The target is acyl carrier protein from Cyanophyceae: MSNQPLTTLEKSTITSEIVSLILANVRDIAEEQDIEISDNLDENTPLFGKHGLFDSLGLVSLVVAVEEAIADKYGVTVSLADEKAMSQKHSPYRNISSLAEYASSLIPTET

The starting binder is a nanobody, numbered sequentially along its chain: QVQLQESGGGLVQPGGSLRLSCAASGTDYDIFLQGWYRQAPGKERELVASILSLGKMNYAESVEGRFTISRDNVKNTLYLQMNSLKPEDTAMYYCRDLFFDSWGQGTQVTVSS

Folding the sequences together gives this model.
């Protein structure tokens, strides 16, 4: 078993922080684009598709904003839109939670 | 909703070639992270080739040098040129757009004598 209890807790905390980063950026982009969002916006809110919050332009804007926020907060450069994302069995872009989990997996957690 | 339709599969002898097409419809904005995947019987679906924003292309090691991915943004169509086909390339081939998490129905490629 390769996982340590502290490493697992640390990863869970990072994922929660990234959910908060994404939610904040979703609100900012929706305001800029005059998209109405409900008070019930949460990590299960769909990001894409016919019933998702954004069209393709909004998704690109969100991806860029989240990558910048991760660089600011964690000091690492990540790409959320590359071949590693294409290799995921399930799309990272399904909802805020899946994007946060994918982004968290890209952040080093070495001791 | 983006709808994806694959075509161009078929039966071909080893060493032959096929060109797959994936036509996309249903949205005004075309972007971005698109790829071809394949699934052989009893195996998991695997990424074969992808084309990213800015046109960067990636290939699975097993097909590099033999397959070429390309995109026509005017026709909103993704292509996979498959050369030097081997029996191991036999699979159902799917296209995918990652942002819309859309899959096509698949097109069968069978490489057999």
């Amino acid at each position: 078993m390769s996982n340590q209890p502290l490493t697992t807790l640390e990863k869970s905390t990072i994922t929660s922080e990234i959910v908060s980063l994404i939610l904040a950026n979703v609100r900012d982009i929706a305001e800029e684009q005059d998209i109405e969002i409900s008070d019930n916006l949460d990590e299960n809110t769909p990001l894409f598709g016919k019933h998702g919050l954004f069209d393709s332009l909004g998704l690109v804007s969100l991806v860029v904003a989240v990558e910048e926020a991760i660089a600011d907060k964690y000091g690492v450069t990540v790409s959320l839109a590359d071949e590693k994302a294409m290799s995921q069995k399930h799309s990272p872009y399904r909802n805020i939670s899946s994007l946060a989990e994918y982004a968290s997996s890209l952040i080093p957690t070495e001791t | 909703q983006v709808q994806l339709q694959e075509s161009g599969g078929g039966l071909v002898q080893p060493g032959g070639s096929l060109r797959l097409s994936c036509a996309a419809s249903g949205t005004d904005y075309d972007i971005f992270l698109q790829g071809w995947y394949r699934q052989a019987p009893g195996k998991e679906r695997e990424l074969v080739a992808s084309i990213l924003s800015l046109g960067k292309m990636n290939y699975a090691e097993s097909v590099e040098g033999r397959f070429t991915i390309s995109r026509d943004n005017v026709k909103n169509t993704l292509y996979l040129q498959m050369n030097s086909l081997k029996p191991e390339d036999t699979a159902m081939y799917y296209c995918r757009d990652l942002f819309f998490d859309s899959w096509g129905q698949g097109t069968q490629v069978t490489v057999s004598s």

All structures and binding effects here are model predictions, not experimental findings.

Trial 1. The starting design is the incumbent, and it has no reliably modelled position on the target, so CDR2 residue Ser50 has no known partner. Does p.Ser50Asn damage binding?

Result: It does; predicted binding suffers. With the larger polar side chain the placement is still uncertain, so no contact explains the loss.

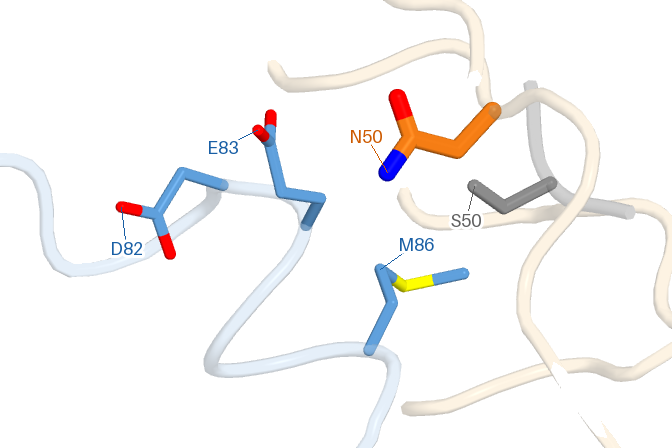
Close-up of p.Ser50Asn near target Asp82, Glu83 and Met86, with the old side chain gray, the new one orange and target residues blue. In every panel, a dashed line is a polar contact in that particular model; only those that persist from model to model count as bonds in the text.

Trial 2. Does p.Ser50Leu, a hydrophobic replacement for the same unplaced serine, undermine the incumbent?

Result: Yes, predicted binding weakens, again without a trustworthy pose. Both replacements are larger than serine, which may mean that room is limited here.

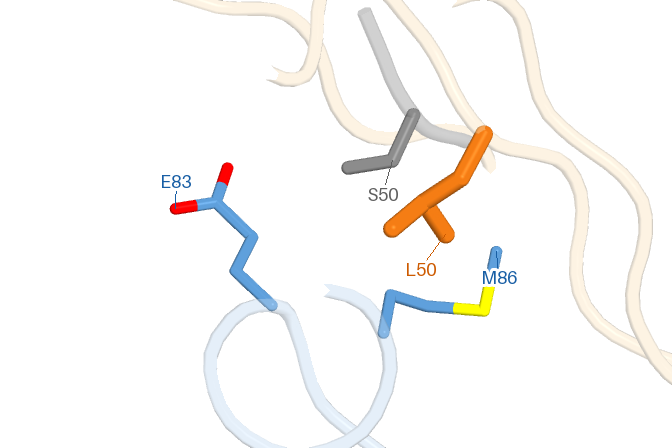
Close-up of p.Ser50Leu with target Glu83 and Met86.

Trial 3. Asp101 in CDR3 also has no established contacts. Would p.Asp101Ala improve, impair or maintain binding?

Result: It is predicted to impair binding. Alanine removes a charge and a hydrogen-bond acceptor, but the complex is too uncertain to show whether either matters.

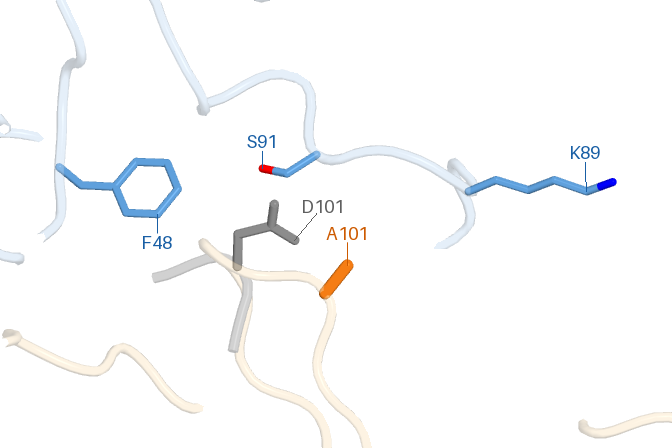
Close-up of p.Asp101Ala with target Phe48, Lys89 and Ser91.

Trial 4. Does p.Asp101Phe, an aromatic ring in place of that aspartate, damage binding?

Result: It does, according to the model. The pose remains unresolved, though losses with both small and large nonpolar residues suggest that aspartate contributes something.

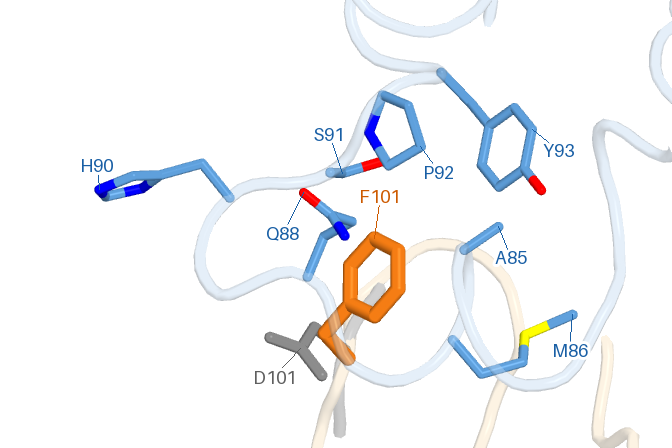
Close-up of p.Asp101Phe with target residues including Met86, Ser91 and Tyr93, the old binder laid onto the new pose.

Trial 5. Leu52 in CDR2 has no identifiable partner yet. Does p.Leu52Tyr undermine the incumbent?

Result: No, predicted binding keeps pace. Tyrosine brings neither a dependable pose nor a clear gain, so leucine stays.

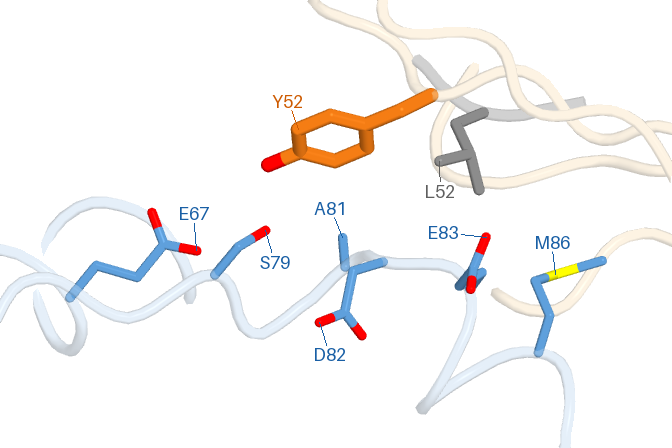
Close-up of p.Leu52Tyr with target residues including Ala81, Asp82 and Glu83.

Trial 6. The contacts of Leu33 in CDR1 are likewise unknown. Would p.Leu33Ser improve, impair or maintain binding?

Result: It is expected to impair binding. Losing hydrophobic bulk could be the cause, but there is no credible interface to check this against.

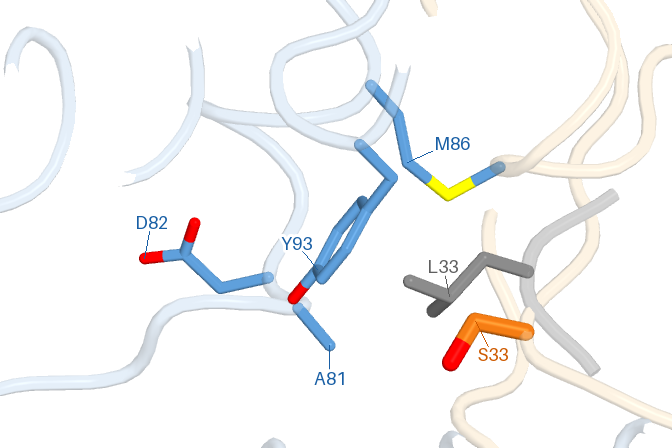
Close-up of p.Leu33Ser with target Ala81, Asp82, Met86 and Tyr93.

Trial 7. Tyr29 in CDR1 has no assignable contacts. Does p.Tyr29Asp damage binding?

Result: It doesn't; predicted binding improves, and this design becomes the incumbent. A credible pose emerges, with Asp29 against target Phe48, Asp55 and Ser56. It hydrogen-bonds to both the backbone and side chain of Ser56, which plausibly outweighs repulsion from the nearby Asp55.

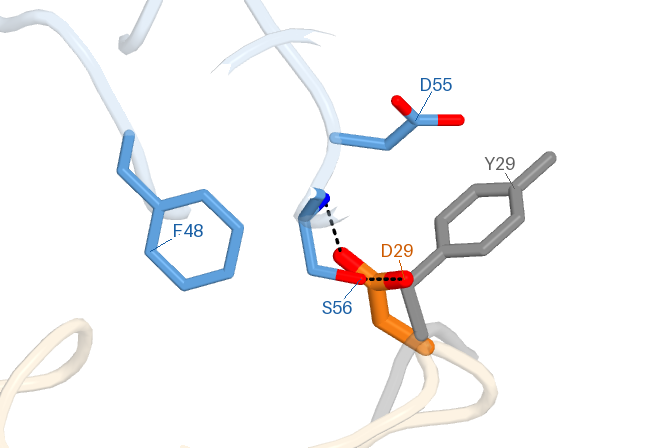
Close-up of p.Tyr29Asp with target Phe48, Asp55 and Ser56, the old binder laid onto the new pose.

Trial 8. Asn58 in CDR2 only grazes target Glu83. Does p.Asn58Tyr undermine what the incumbent does well?

Result: No, it improves predicted binding and is carried forward. Tyr58 rests against Glu83, as framework residue Leu47 now does, and binder Asp101 gains a hydrogen bond to the backbone of target Ser91. The broad ring probably covers the glutamate's side chain better than asparagine can.

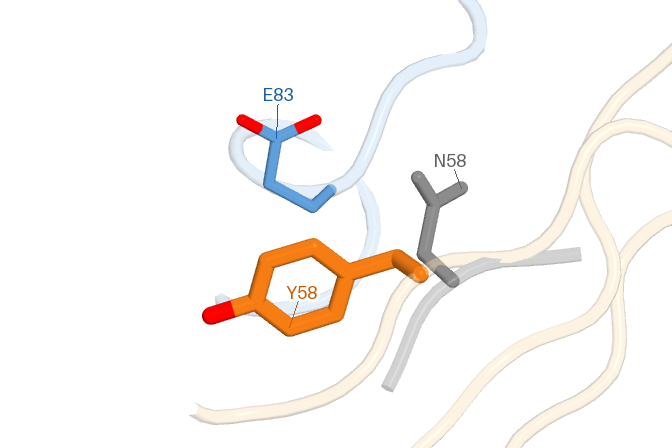
Close-up of p.Asn58Tyr with target Glu83.

Trial 9. Ile31 in CDR1 makes no lasting contact with the target. Would p.Ile31Phe improve, impair or maintain binding?

Result: It is predicted to impair binding. Phe31 merely brushes target Ser56, so the ring adds little to the interface, and the contacts do not explain the decline.

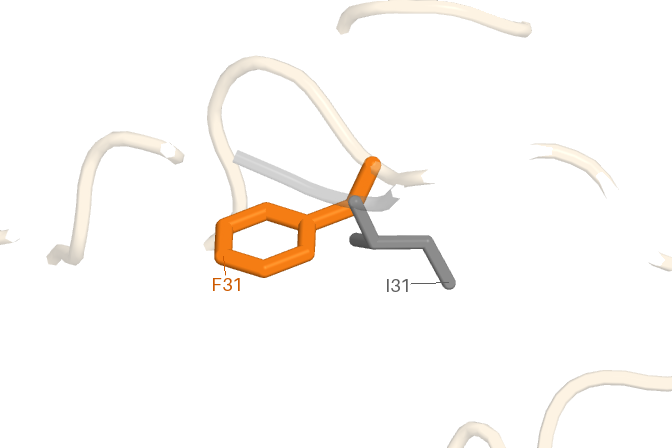
Close-up of p.Ile31Phe, with no target residue close enough to be drawn.

Trial 10. Phe32 in CDR1 lies against target Ser56, Leu57 and Val60, while Ser53 in CDR2 just reaches Ala81. Does p.Phe32Trp/p.Ser53Asp damage binding?

Result: It doesn't; predicted binding is stable, and the incumbent stays. Trp32 keeps Val60 and hydrogen-bonds to Ser56 but loses Leu57, while Asp53 settles against Ala81. Gains and losses may cancel, though the two mutations cannot be judged separately.

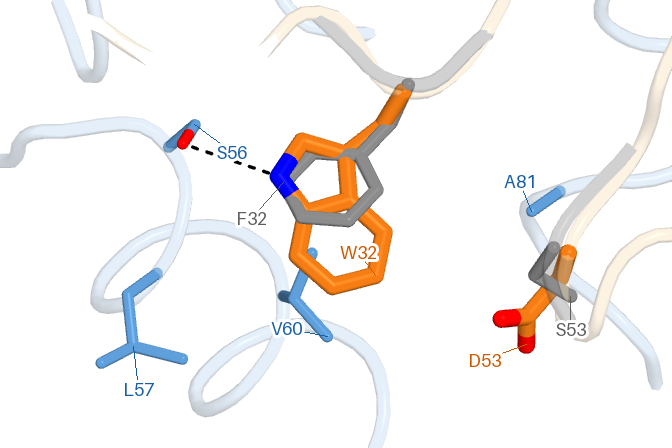
Close-up of p.Phe32Trp/p.Ser53Asp with target Ser56, Leu57, Val60 and Ala81.

Trial 11. Phe100 in CDR3 leans on target Phe48. Does p.Phe100Tyr undermine the incumbent?

Result: No, it keeps pace in the prediction, without displacing the incumbent. Tyr100 still meets Phe48, although binder Phe32 loses target Leu57. Either ring seems to serve, with no evident benefit from the hydroxyl.

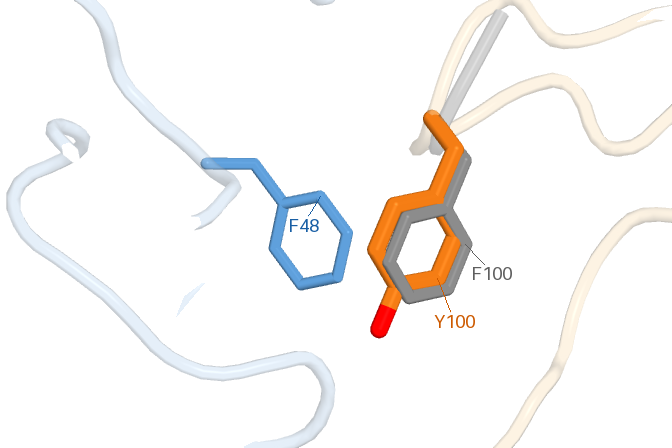
Close-up of p.Phe100Tyr with target Phe48.

Trial 12. Binder Phe32 covers target Ser56, Leu57 and Val60, and Leu52 touches Asp82. Would p.Phe32Asp/p.Leu52Ile improve, impair or maintain binding?

Result: The pair is expected to impair binding. Ile52 keeps Asp82, but Asp32 holds no steady contact. Binder Phe99 also loses Ser56 and Val60, and Asp29 no longer packs against Asp55. Leu33 gains target Met86 and Ser53 hydrogen-bonds to the Ala81 backbone, evidently without compensating. Replacing a ring with a charge beside hydrophobic residues is a plausible cause, though neither mutation is tested alone.

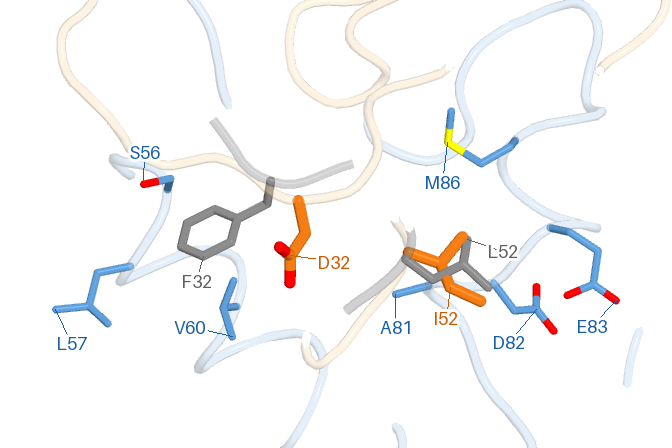
Close-up of p.Phe32Asp/p.Leu52Ile with target residues including Leu57, Val60 and Asp82.

Trial 13. Arg96 in CDR3 hydrogen-bonds to the backbone of target Met86, Gln88 and Lys89. Does p.Arg96Pro damage binding?

Result: It does; predicted binding falls sharply. Pro96 has no stable contact, the pose shifts, and binder Asp29 loses Asp55 and its bond to the Ser56 backbone. The gains (Leu33 with target Met86, Phe100 with Ser91, and an Asp101 salt bridge to Arg94) fall well short. Arginine probably anchors the binder by donating hydrogen bonds to backbone carbonyls. Proline cannot do this and may also distort CDR3.

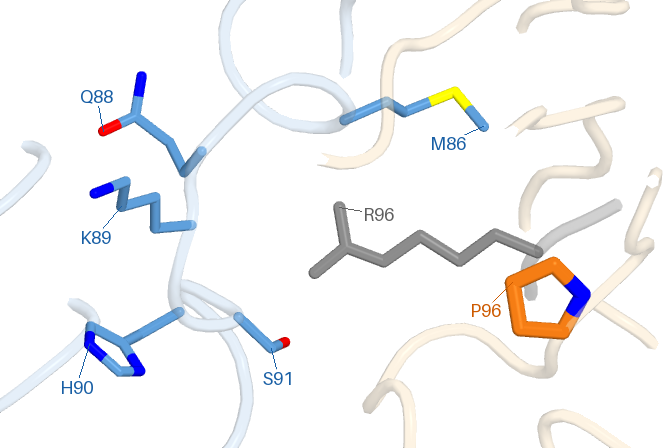
Close-up of p.Arg96Pro with target residues including Met86, Gln88 and Lys89.

Trial 14. Asp30 in CDR1 bonds through its backbone to target Ser56. Leu98 in CDR3 nestles among Ala85, Met86, Ser91, Pro92 and Tyr93, with its backbone bonded to Ser91. Does p.Asp30Asn/p.Leu98Ile undermine the incumbent?

Result: No, predicted binding holds level, and the pair is not adopted. Both hydrogen bonds survive, presumably because they use the binder's backbone. Ile98 loses only Ala85, and binder Leu33 loses Ala81, so the hydrophobic fit appears largely preserved.

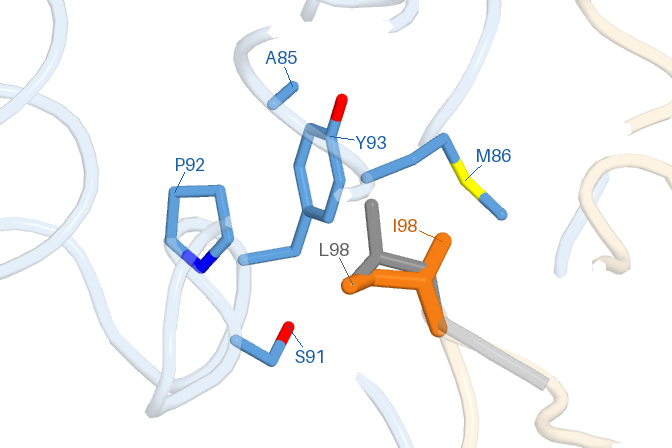
Close-up of p.Leu98Ile with target Ala85, Met86, Ser91, Pro92 and Tyr93.

Trial 15. Binder Ser53 makes only glancing contact with target Ala81, and Phe100 sits against Phe48. Would p.Ser53Leu/p.Phe100Tyr improve, impair or maintain binding?

Result: The pair is predicted to improve binding, and both mutations enter the incumbent. Leu53 spans target Val60 and Ala81, while Tyr100 keeps Phe48. Since p.Phe100Tyr alone made little difference, the gain probably comes from leucine covering nonpolar surface that serine hardly reaches.

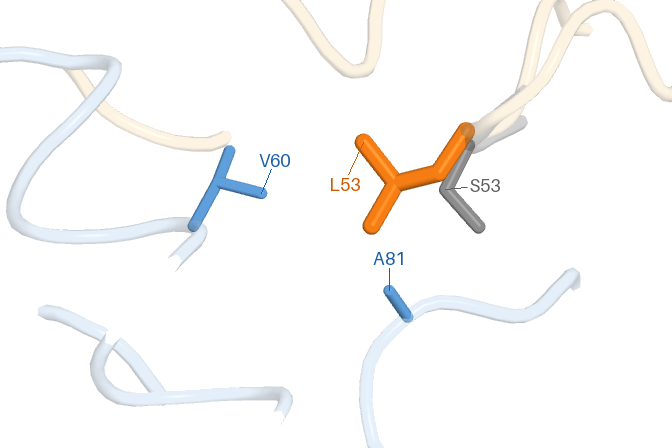
Close-up of p.Ser53Leu with target Val60 and Ala81.

Trial 16. Binder Asp101 touches target Ser91 and hydrogen-bonds to its backbone. Does p.Asp101Glu damage binding?

Result: It does; predicted binding suffers. Glu101 keeps the Ser91 contacts, reaches His90 and forms a salt bridge with Arg94. Binder Leu53 gains Tyr93 and Leu54 gains Ala81, but Tyr100 loses Phe48. The longer side chain may nudge CDR3 out of place, although the contacts give no clear explanation.

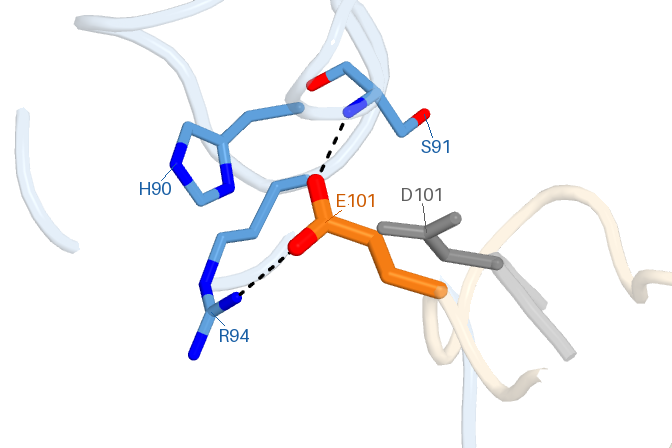
Close-up of p.Asp101Glu with target His90, Ser91 and Arg94.

Trial 17. The binder's Lys56, in CDR2, has no persistent partner. Does p.Lys56Arg undermine the incumbent?

Result: No, predicted binding keeps pace, and lysine stays. Arg56 forms a salt bridge with target Glu83, which may add little because such pairs compete with water at the edge of an interface.

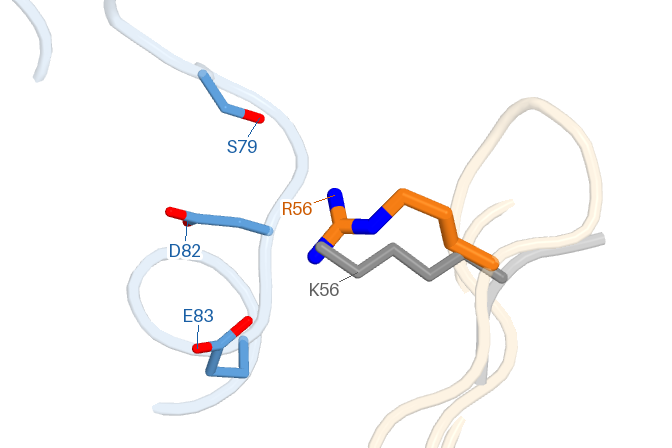
Close-up of p.Lys56Arg with target Ser79, Asp82 and Glu83.

Trial 18. Binder Leu33 contacts target Ala81 and Tyr93. Would p.Leu33Ile improve, impair or maintain binding?

Result: It is expected to impair binding. Ile33 keeps Ala81 but trades Tyr93 for Met86, while binder Ile31 gains target Leu57 and Phe32 loses Ser56. Serine also fared worse here, so the site seems to need leucine's reach and shape as well as its hydrophobicity.

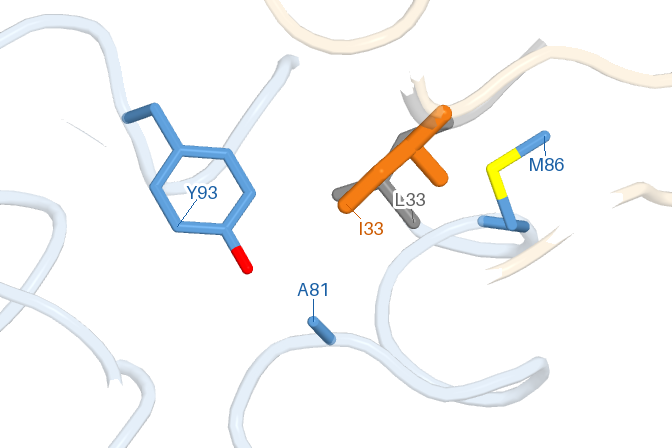
Close-up of p.Leu33Ile with target Ala81, Met86 and Tyr93.

Trial 19. Phe99 in CDR3 sits among target Phe48, Ser56, Leu59, Val60 and Tyr93. Does p.Phe99Val damage binding?

Result: It does; modelled binding weakens. Val99 retains only Phe48 and Leu59, although binder Tyr100 picks up target Gly49. Valine is probably too small to fill the space that the ring occupies.

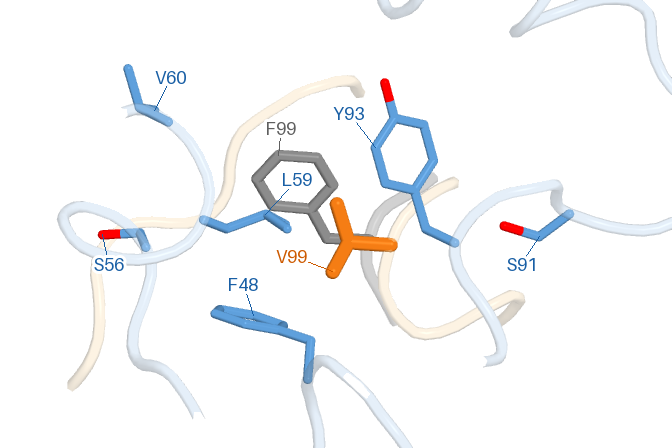
Close-up of p.Phe99Val with target residues including Phe48, Leu59, Val60 and Tyr93.

The best design overall is that of trial 15, carrying p.Tyr29Asp/p.Ser53Leu/p.Asn58Tyr/p.Phe100Tyr. It has a confidently modelled interface and is predicted to bind far better than the starting design.

Its sequence is: QVQLQESGGGLVQPGGSLRLSCAASGTDDDIFLQGWYRQAPGKERELVASILLLGKMYYAESVEGRFTISRDNVKNTLYLQMNSLKPEDTAMYYCRDLFYDSWGQGTQVTVSS

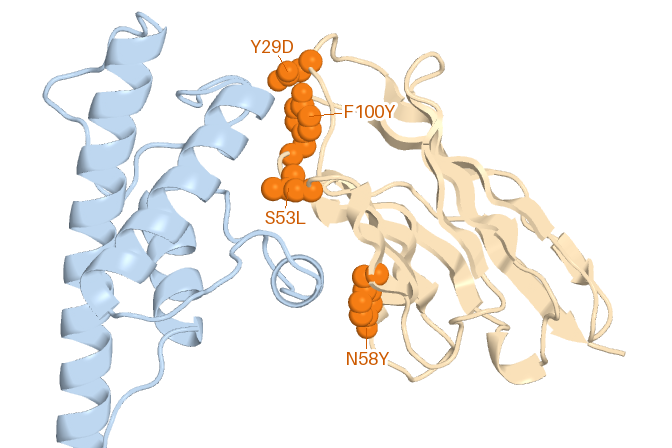
The whole final complex, with the target pale blue, the binder pale orange and side chains that differ from the start as orange spheres.

Against this target, the predictions favor a well-fitted hydrophobic centre. Binder position 99 suits a large ring among target Phe48, Leu59, Val60 and Tyr93, with further aromatics at 32 beside Val60 and at 100 beside Phe48. Leucine fits at 33 against Ala81 and Tyr93, and at 53 across Val60 and Ala81. Position 98 accepts leucine or isoleucine between target Met86 and Tyr93, while binder Tyr37, Leu47 and Ser50 also surround Met86. Tyrosine at 58 covers target Glu83.

Around that centre, the predictions favor hydrogen bonds to the target's backbone: from Arg96 to Met86, Gln88 and Lys89, from Asp29 to Ser56, and from Asp101 to Ser91. They argue most strongly against proline at 96. They also disfavor shrinking 99, reshaping 33, enlarging 31 or 50, replacing Asp101 and, less certainly, placing an acid at 32. Added salt bridges to target Glu83 or Arg94 come with no predicted gain.